# Designing a nanobody against Moraxella YopX

The target is the YopX protein from Moraxella, possibly one domain of it: MNAISVYYDGWQMDCCGEPFKIGDMVQWDCVKSNNDFLVQADYHYEAHDDADLVIAGKVIEIYGINCQYEKRDNGVLYPISYHKTSIPQAKEFMSDEVAESGFLVVLNDVAIK

The starting nanobody, numbered sequentially rather than by an antibody scheme: QVQLVETGGGLVQAGGSLRLSCVASGGASSIVKVGWFRQAPGKERDFVAGITRYDGSTYYQDSVKGRFTISRDNAKNTVYLQMNSLKPEDTAVYYCKALAVPDLSSYDLYSVWGRGTLVTVSS

A model of the two together, with the target as the first chain:
């Protein structure tokens, strides 16, 4: 089984993303995740010039991501943990109840270029 | 309770500029994201631009990239939308939306919308 995970930032969906649902075939420009990312994923979706690679695959699971925040010394709220909720579709303007931060997406039948 | 007020709308000729302001009050320190949206008559509300407070990331609808700039002034609790090279298709009511954290111990957020400010771009 060649399943991989992709984090899809909510702003990128809102700005420029094409909605997708479980069962869809997608082809995404991505970057490889690093250990500093709060939401653990193999890759991050990146629609712009920073992409390292192209990932094609079939969507088998979608999770909406909401974060818990902590106020730091500069008075700004930073995300420190997250909660995921299984959802059937990702699209723009999904509410802060289920996908405020973005989407964690599981792909199968993956080809990486 | 966070409240948002938009100002700066008006009538402008094509090619002109406007700056919209979104002023937050009533717990502005709880805000984590602010976005500008617009709704033209008979259309659904569209995303225009957004800014994330903790990392300063900005995002723009493709149709406004290079013409619009979102920014913030932390001291004034204000988010701006500078709109340049305006076109008739930019005519809409512009709304700001904030996502805020009601309780630091939970994953719940709430959103609040401003009342909107009308931008009319004449040809």
């Amino acid at each position: 089984m060649n399943a991989i995970s992709v984090y899809y930032d909510g702003w990128q969906m809102d700005c420029c993303g094409e909605p997708f649902k479980i069962g869809d075939m997608v082809q995404w420009d991505c970057v490889k995740s690093n250990n500093d990312f709060l939401v653990q994923a193999d890759y991050h979706y990146e629609a712009h010039d920073d992409a390292d690679l192209v990932i094609a695959g079939k969507v088998i699971e979608i999770y909406g991501i909401n974060c818990q925040y902590e106020k730091r010394d500069n008075g700004v709220l930073y995300p420190i943990s997250y909660h995921k909720t299984s959802i059937p579709q990702a699209k723009e303007f999904m509410s802060d109840e289920v996908a405020e931060s973005g989407f964690l997406v599981v792909l199968n039948d993956v080809a990486i270029k | 309770q966070v409240q948002l007020v938009e100002t700066g709308g008006g009538l402008v000729q094509a090619g002109g500029s406007l700056r919209l302001s979104c002023v937050a009050s009533g717990g502005a320190s709880s805000i984590v994201k602010v976005g500008w949206f617009r709704q033209a008559p008979g259309k659904e509300r569209d995303f225009v631009a957004g800014i994330t407070r903790y990392d300063g990331s900005t995002y723009y609808q493709d149709s406004v990239k290079g013409r619009f700039t979102i920014s913030r002034d932390n001291a004034k609790n204000t988010v701006y939308l500078q709109m340049n090279s305006l076109k008739p298709e930019d005519t809409a009511v512009y709304y700001c939306k904030a996502l805020a954290v009601p309780d630091l111990s939970s994953y719940d957020l709430y959103s609040v919308w401003g009342r909107g400010t009308l931008v009319t771009v004449s040809s």

Every structure and every change in binding here comes from prediction, not measurement.

## 1. Does the p.Val32Tyr/p.Gly50Trp variant improve predicted binding?

No, it is a large regression. In the parent, Val32 in CDR1 rests against the target's Tyr69 and Leu77, while Gly50 in CDR2 grazes the target's Trp11. The variant cannot be placed reliably on the target. Either new aromatic side chain may be too bulky for its site.

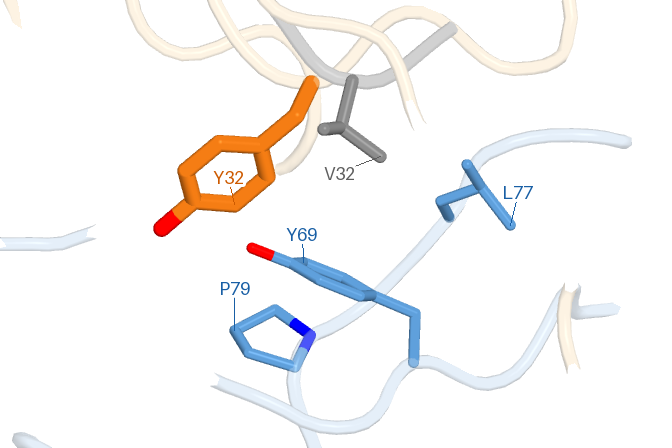
Binder p.Val32Tyr beside target Tyr69, Leu77 and Pro79, with the old side chain gray, the new one orange and target residues blue. Each close-up shows one of several predicted models, with close polar atoms joined by dashes; some don't hold up in repeat predictions, and the text doesn't count them.

## 2. What's the predicted binding outcome of p.Val32Met/p.Val34Asn?

A steep reduction, again with no trustworthy model of the complex. Methionine is longer than the valine that meets the target's Tyr69 and Leu77. Asparagine puts a polar group at CDR1 position 34, which only skims the target's Trp11 and may matter more for the nanobody's own fold.

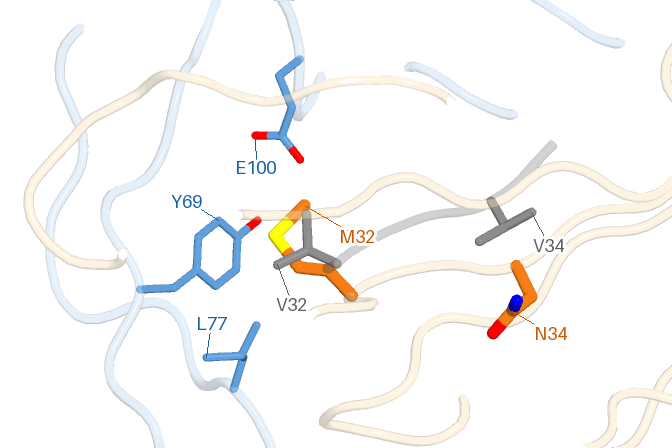
Binder p.Val32Met/p.Val34Asn with target Tyr69, Leu77 and Glu100.

## 3. With p.Leu99Gln/p.Ser105Asp in the binder, would the complex be more or less stable?

Much less stable, the prediction says. In the parent's CDR3, Leu99 lies against the target's Asp96 and Ser105 brushes its Gln68. Adding negative charge may be unwelcome on this acidic target, but no dependable binding arrangement emerges to show which mutation is responsible.

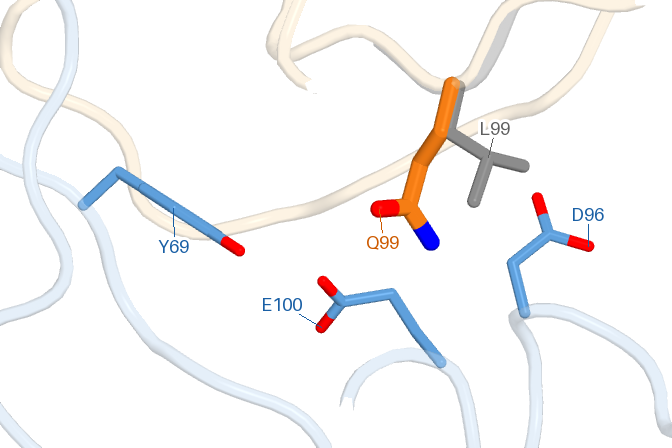
Binder p.Leu99Gln near target Tyr69, Asp96 and Glu100, with the variant overlaid on the parent's pose.

## 4. Is p.Gly50Tyr/p.Tyr54Met a neutral change for predicted binding?

No, it's highly detrimental, and the variant's position on the target is uncertain. CDR2 gives up the Tyr54 ring, which lies against the target's Tyr69, Tyr78 and Pro79. Both variants with an aromatic at binder position 50 fare badly, suggesting little room beside the target's Trp11, though each carries another mutation.

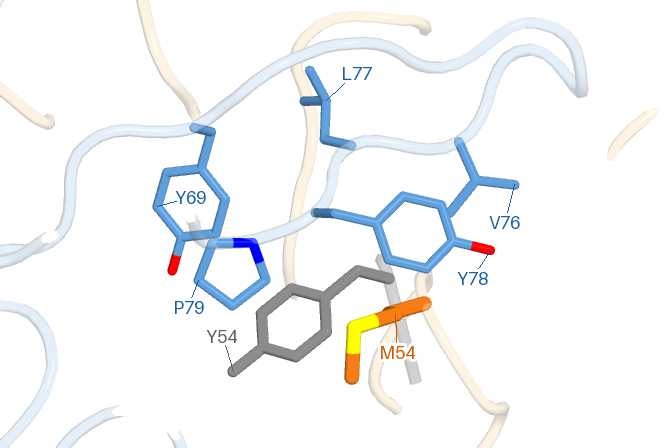
Binder p.Tyr54Met among target Tyr69, Val76, Leu77, Tyr78 and Pro79.

## 5. What's the verdict on p.Leu99Thr/p.Ser105Thr?

Favourable: predicted binding improves, and this variant becomes the parent. CDR3 position 99 exchanges leucine's packing against the target's Asp96 for light contact with its Ser95 and Glu100. Thr105 grazes the target's Gln68 just as serine does. A small polar residue at 99 plausibly suits the acidic surroundings, but the two mutations' contributions cannot be separated.

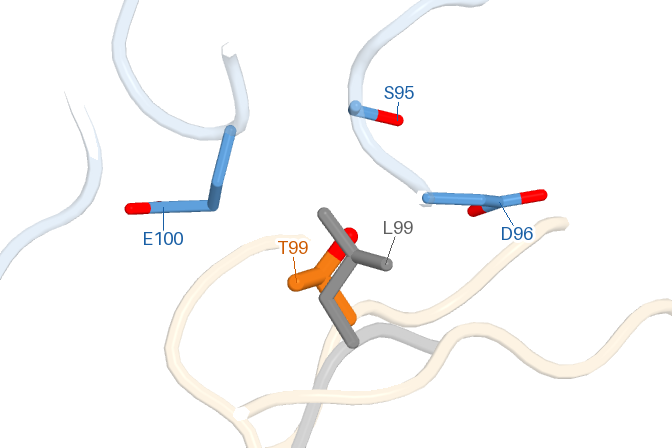
Binder p.Leu99Thr with target Ser95, Asp96 and Glu100.

## 6. How does p.Tyr54His/p.Ser106Val affect the thermodynamic favourability of binding?

It is predicted to go down. His54 preserves CDR2's packing with the target's Tyr78 and Pro79, while Val106 in CDR3 loses serine's faint contact with target Cys67 and Gln68. Binder Thr99 gains a hydrogen bond to target Asp96, but binder Lys97, Val101 and Leu104 let go of target Ser95, Leu77 and Gln68, respectively. The cost may lie in a shifted CDR3.

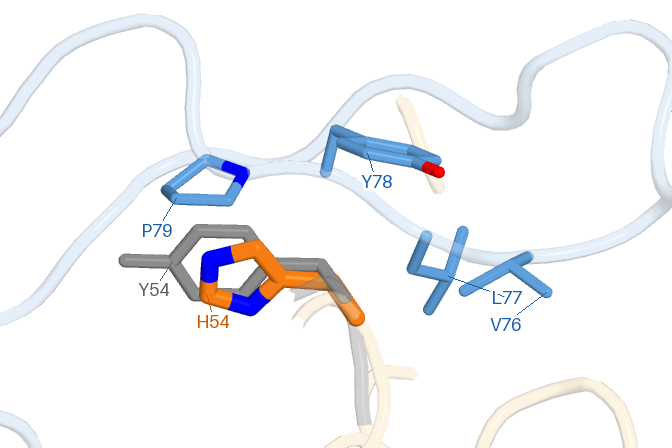
Binder p.Tyr54His with target Val76, Leu77, Tyr78 and Pro79.

## 7. Does p.Thr52Asp/p.Tyr59Gly represent an improvement in predicted binding?

No, a severe regression. In CDR2, Thr52 hydrogen-bonds to the target's Trp11, and Tyr59 presses against that tryptophan and the adjacent Gln12. Aspartate and glycine hardly reach Trp11, and binder Lys97 also loses its bonds to target Ser95 and Asp96. Uncovering the large tryptophan ring is a likely cost.

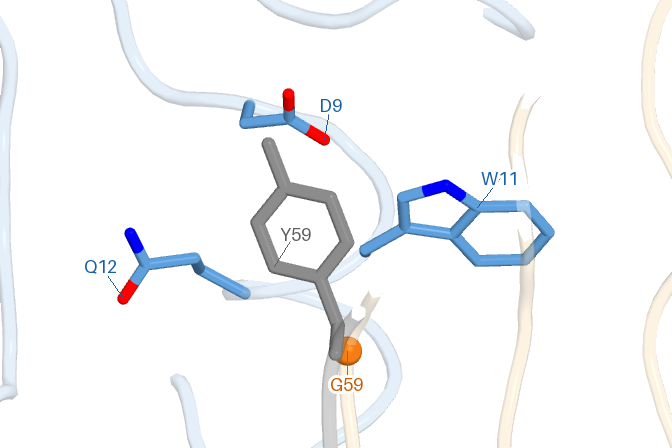
Binder p.Tyr59Gly with target Asp9, Trp11 and Gln12.

## 8. What's the predicted binding outcome of p.Arg53Tyr/p.Pro102Val?

An improvement, and both mutations pass into the parent. Their own contacts don't explain it: Tyr53 in CDR2 touches the target's Val76 less than arginine does, and CDR3 position 102 makes no lasting contact either way.

The benefit may be indirect. Binder Asp62 gains a hydrogen bond to target His48, and binder Tyr107 and Leu109 settle against target Ser81 and Asn66, respectively, although binder Leu104 leaves target Tyr69.

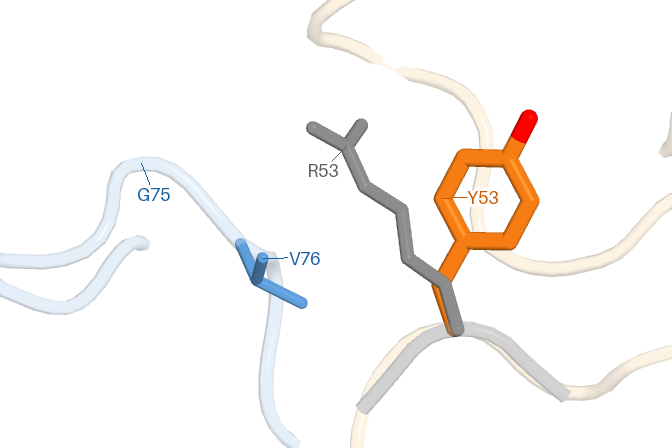
Binder p.Arg53Tyr with target Gly75 and Val76.

## 9. If p.Lys33Ile/p.Thr99Leu went into the binder, would the complex be more or less stable?

Less stable, as modelled. Ile33 in CDR1 still meets the target's Trp11 but cannot make lysine's hydrogen bond to the backbone of target Glu100. The restored Leu99 only skims that glutamate, and binder Leu109 loses target Asn66. Both mutations remove polar groups beside an acidic loop, which probably suits it poorly.

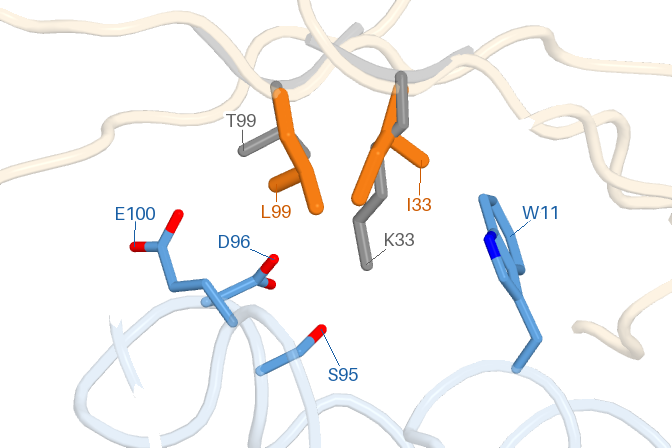
Binder p.Lys33Ile/p.Thr99Leu with target Trp11, Ser95, Asp96 and Glu100.

## 10. Is p.Tyr107Asn/p.Ser111Met neutral as far as predicted binding goes?

No, it's very damaging. Tyr107 in CDR3 spans the target's Asn66, Cys67, Gln68, Ser81, Tyr82 and His83, hydrogen-bonding to Ser81 and, through its backbone, to Asn66. The smaller asparagine manages only packing with target Gln68 and a bond to the backbone of target Tyr69. Met111 also forfeits serine's hydrogen bond to target Asp96. Losing the broad aromatic contact probably matters, though it is not tested alone.

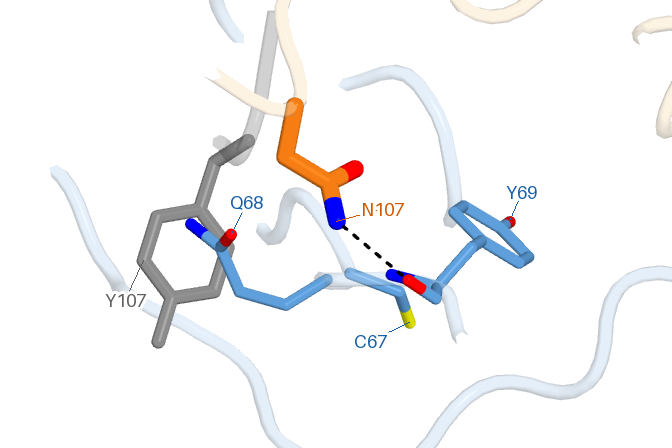
Binder p.Tyr107Asn near target Cys67, Gln68 and Tyr69, with the parent overlaid on the variant's pose.

## 11. What's the verdict on p.Lys33Arg/p.Gly35Leu?

Favourable, with stronger predicted binding, so this is the new parent. In CDR1, Arg33 forms a salt bridge with the target's Glu100, replacing lysine's bond to that residue's backbone and its packing with target Trp11. Leu35 brushes target Asp14, where glycine brushes Trp11.

In the framework, Gln61 now meets target Cys15 and Lys65 bonds to the backbone of target His48, while binder Thr52 and Asp62 lose their hydrogen bonds. The charge pairing is an attractive explanation, but Leu35 may contribute too.

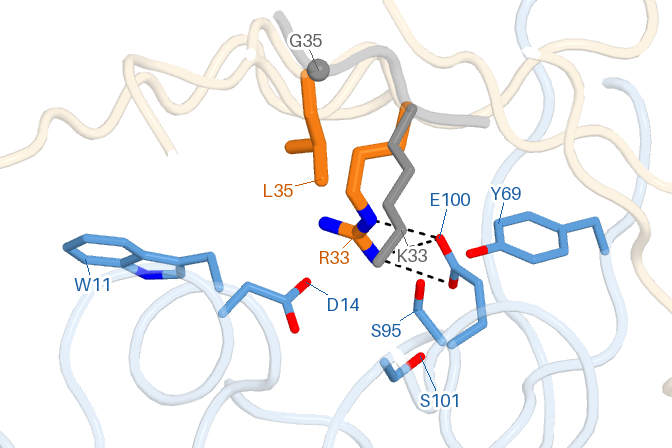
Binder p.Lys33Arg/p.Gly35Leu with target Trp11, Asp14, Tyr69, Ser95, Glu100 and Ser101.

## 12. How is the thermodynamic favourability of binding affected by p.Leu109Met/p.Tyr110Asn?

It is predicted to be essentially unaffected, and the parent is retained. Met109 in CDR3 keeps leucine's contact with the target's Glu100 and trades target Asn66 for Tyr69. Position 110 has no persistent contact as tyrosine or asparagine. One medium-sized nonpolar side chain seems able to stand in for another at 109.

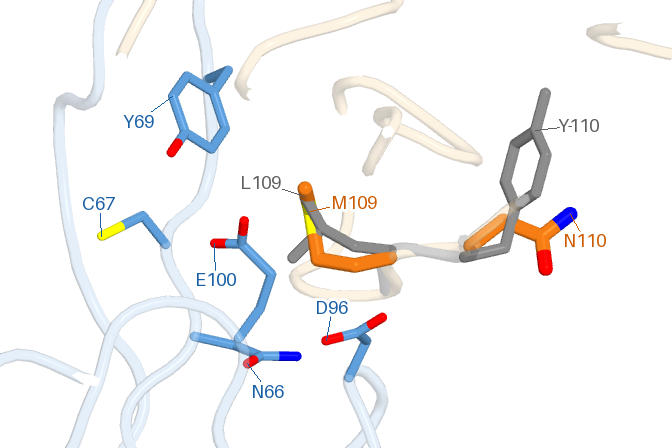
Binder p.Leu109Met/p.Tyr110Asn with target Asn66, Cys67, Tyr69, Asp96 and Glu100.

## 13. Does p.Tyr54Ser/p.Leu104Pro improve predicted binding?

No, it sets it far back. Ser54 in CDR2 still reaches the target's Tyr78 but not Pro79. Pro104 keeps a backbone hydrogen bond to target Gln68, yet may constrain CDR3. Despite new contacts elsewhere, binder Lys97 loses its salt bridge to target Asp96, and binder Tyr107 no longer packs against target Ser81.

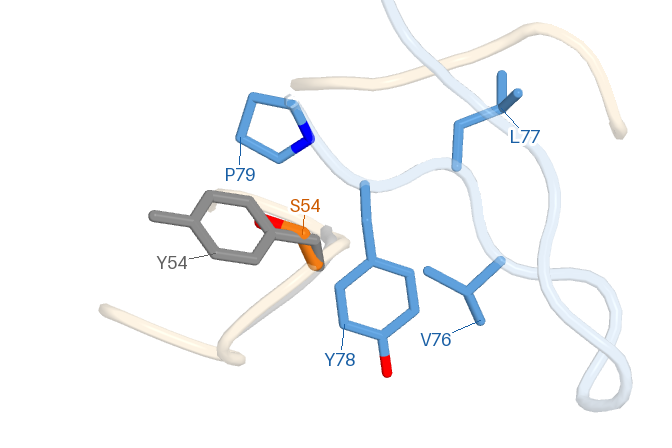
Binder p.Tyr54Ser with target Val76, Leu77, Tyr78 and Pro79.

## 14. What's the predicted binding outcome of p.Arg33Leu/p.Tyr107Arg?

A major reduction, with no credible placement on the target. Leucine cannot reproduce CDR1's salt bridge to the target's Glu100, and arginine lacks the aromatic ring that CDR3 lays between the target's Asn66 and Tyr82 strands. Two likely anchors are removed together.

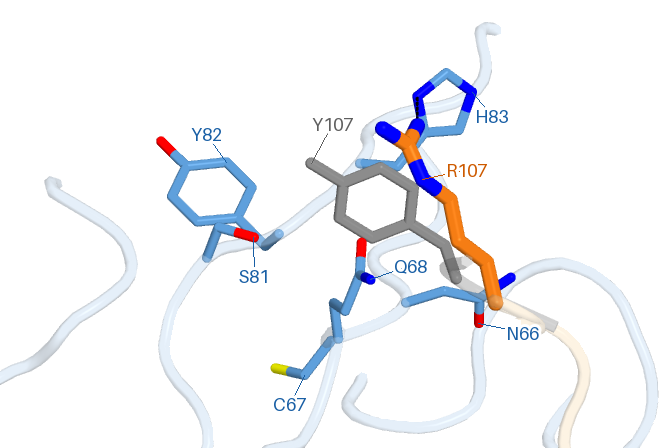
Binder p.Tyr107Arg with target Asn66, Cys67, Gln68, Ser81, Tyr82 and His83.

## 15. With p.Leu104Phe/p.Leu109Asp, would the complex be more or less stable?

Far less stable in the prediction. In CDR3, Phe104 keeps the backbone bond to the target's Gln68 and adds packing with its Leu77. Asp109 hydrogen-bonds to target Asn66 but puts a negative charge against target Glu100. Binder Lys97 switches its salt bridge from target Asp96 to Asp14, and binder Tyr107 loses its backbone bond to Asn66. Repulsion and rearrangement may outweigh the new contacts.

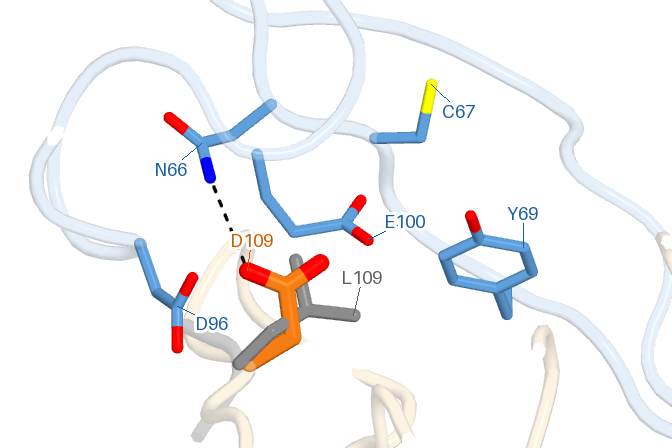
Binder p.Leu109Asp with target Asn66, Cys67, Tyr69, Asp96 and Glu100.

## 16. Is p.Arg33Gly/p.Thr99Glu a neutral change for predicted binding?

No, it's strongly detrimental. Glycine removes CDR1's salt bridge to the target's Glu100. In CDR3, Thr99 sits against that same residue in this parent, whereas glutamate only grazes it and target Ser95. Binder Tyr107 and Leu109 also loosen their hold on target Asn66. Removing a positive charge and adding a negative one probably both work against this acidic patch.

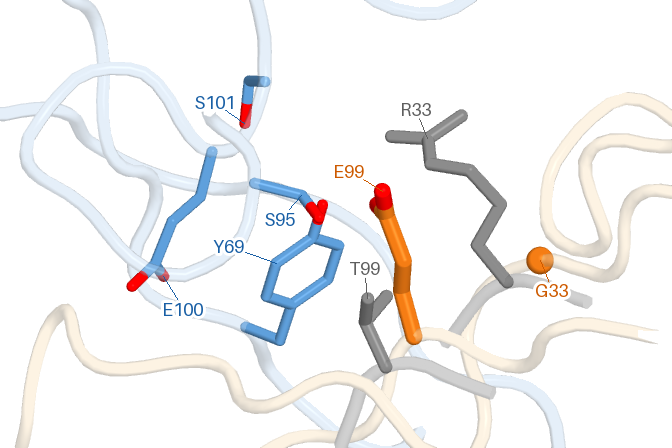
Binder p.Arg33Gly/p.Thr99Glu with target Tyr69, Ser95, Glu100 and Ser101.

## 17. What's the verdict on p.Tyr54Trp/p.Tyr107Arg?

Unfavourable, with much weaker predicted binding. Trp54 maintains CDR2's packing with the target's Tyr78 and Pro79. Arg107, however, keeps only target Gln68 from tyrosine's wide footprint, and binder Leu104 loses its backbone bond to that glutamine. The contacts point to position 107, though a cost from tryptophan is not excluded.

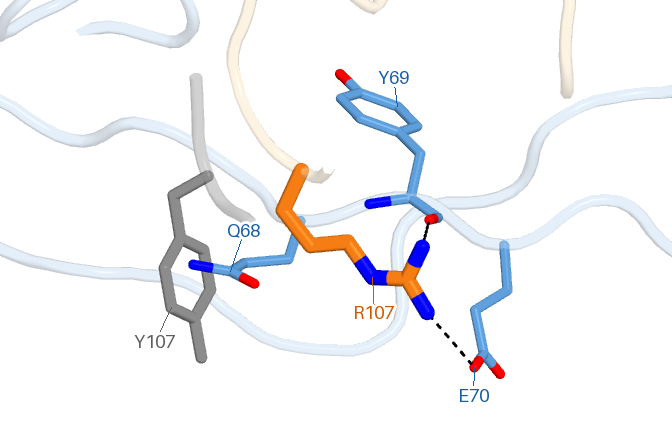
Binder p.Tyr107Arg near target Gln68, Tyr69 and Glu70, with the parent overlaid on the variant's pose.

## Which design is best, and what does YopX want from a binder?

Variant 11 is the best overall, carrying p.Lys33Arg/p.Gly35Leu/p.Arg53Tyr/p.Leu99Thr/p.Pro102Val/p.Ser105Thr. It is predicted to bind far better than the starting nanobody, with a confidently modelled interface.

Its sequence is: QVQLVETGGGLVQAGGSLRLSCVASGGASSIVRVLWFRQAPGKERDFVAGITYYDGSTYYQDSVKGRFTISRDNAKNTVYLQMNSLKPEDTAVYYCKATAVVDLTSYDLYSVWGRGTLVTVSS

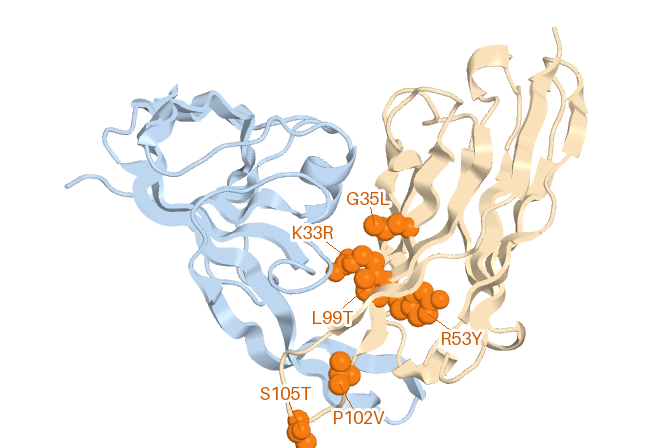
The final complex, with the target pale blue, the binder pale orange and side chains that differ from the start as orange spheres.

Because mutations come in pairs, preferences at single positions remain inferences. Along the target's strands, the predictions favour tyrosine at binder position 107, across Asn66 to Gln68 and Ser81 to His83, and at 54, against Tyr78 and Pro79. Compact binder Val32 and Val101 cover target Tyr69 and Leu77, while Leu104 bonds through its backbone to target Gln68. Binder Phe47 and Tyr59 supply aromatic cover for target Trp11, as binder Phe37 does for target Phe93.

At the target's acidic loop, the predictions favour positive and small polar partners: binder Arg33 and Thr99 for Glu100, and binder Lys97 and Ser111 for Asp96. Binder position 109 accepts leucine or methionine.

They argue against acidic residues at binder positions 99 and 109, losing the positive charge at 33, adding bulk at 32 or 50, and replacing the tyrosines at 54, 59 or 107.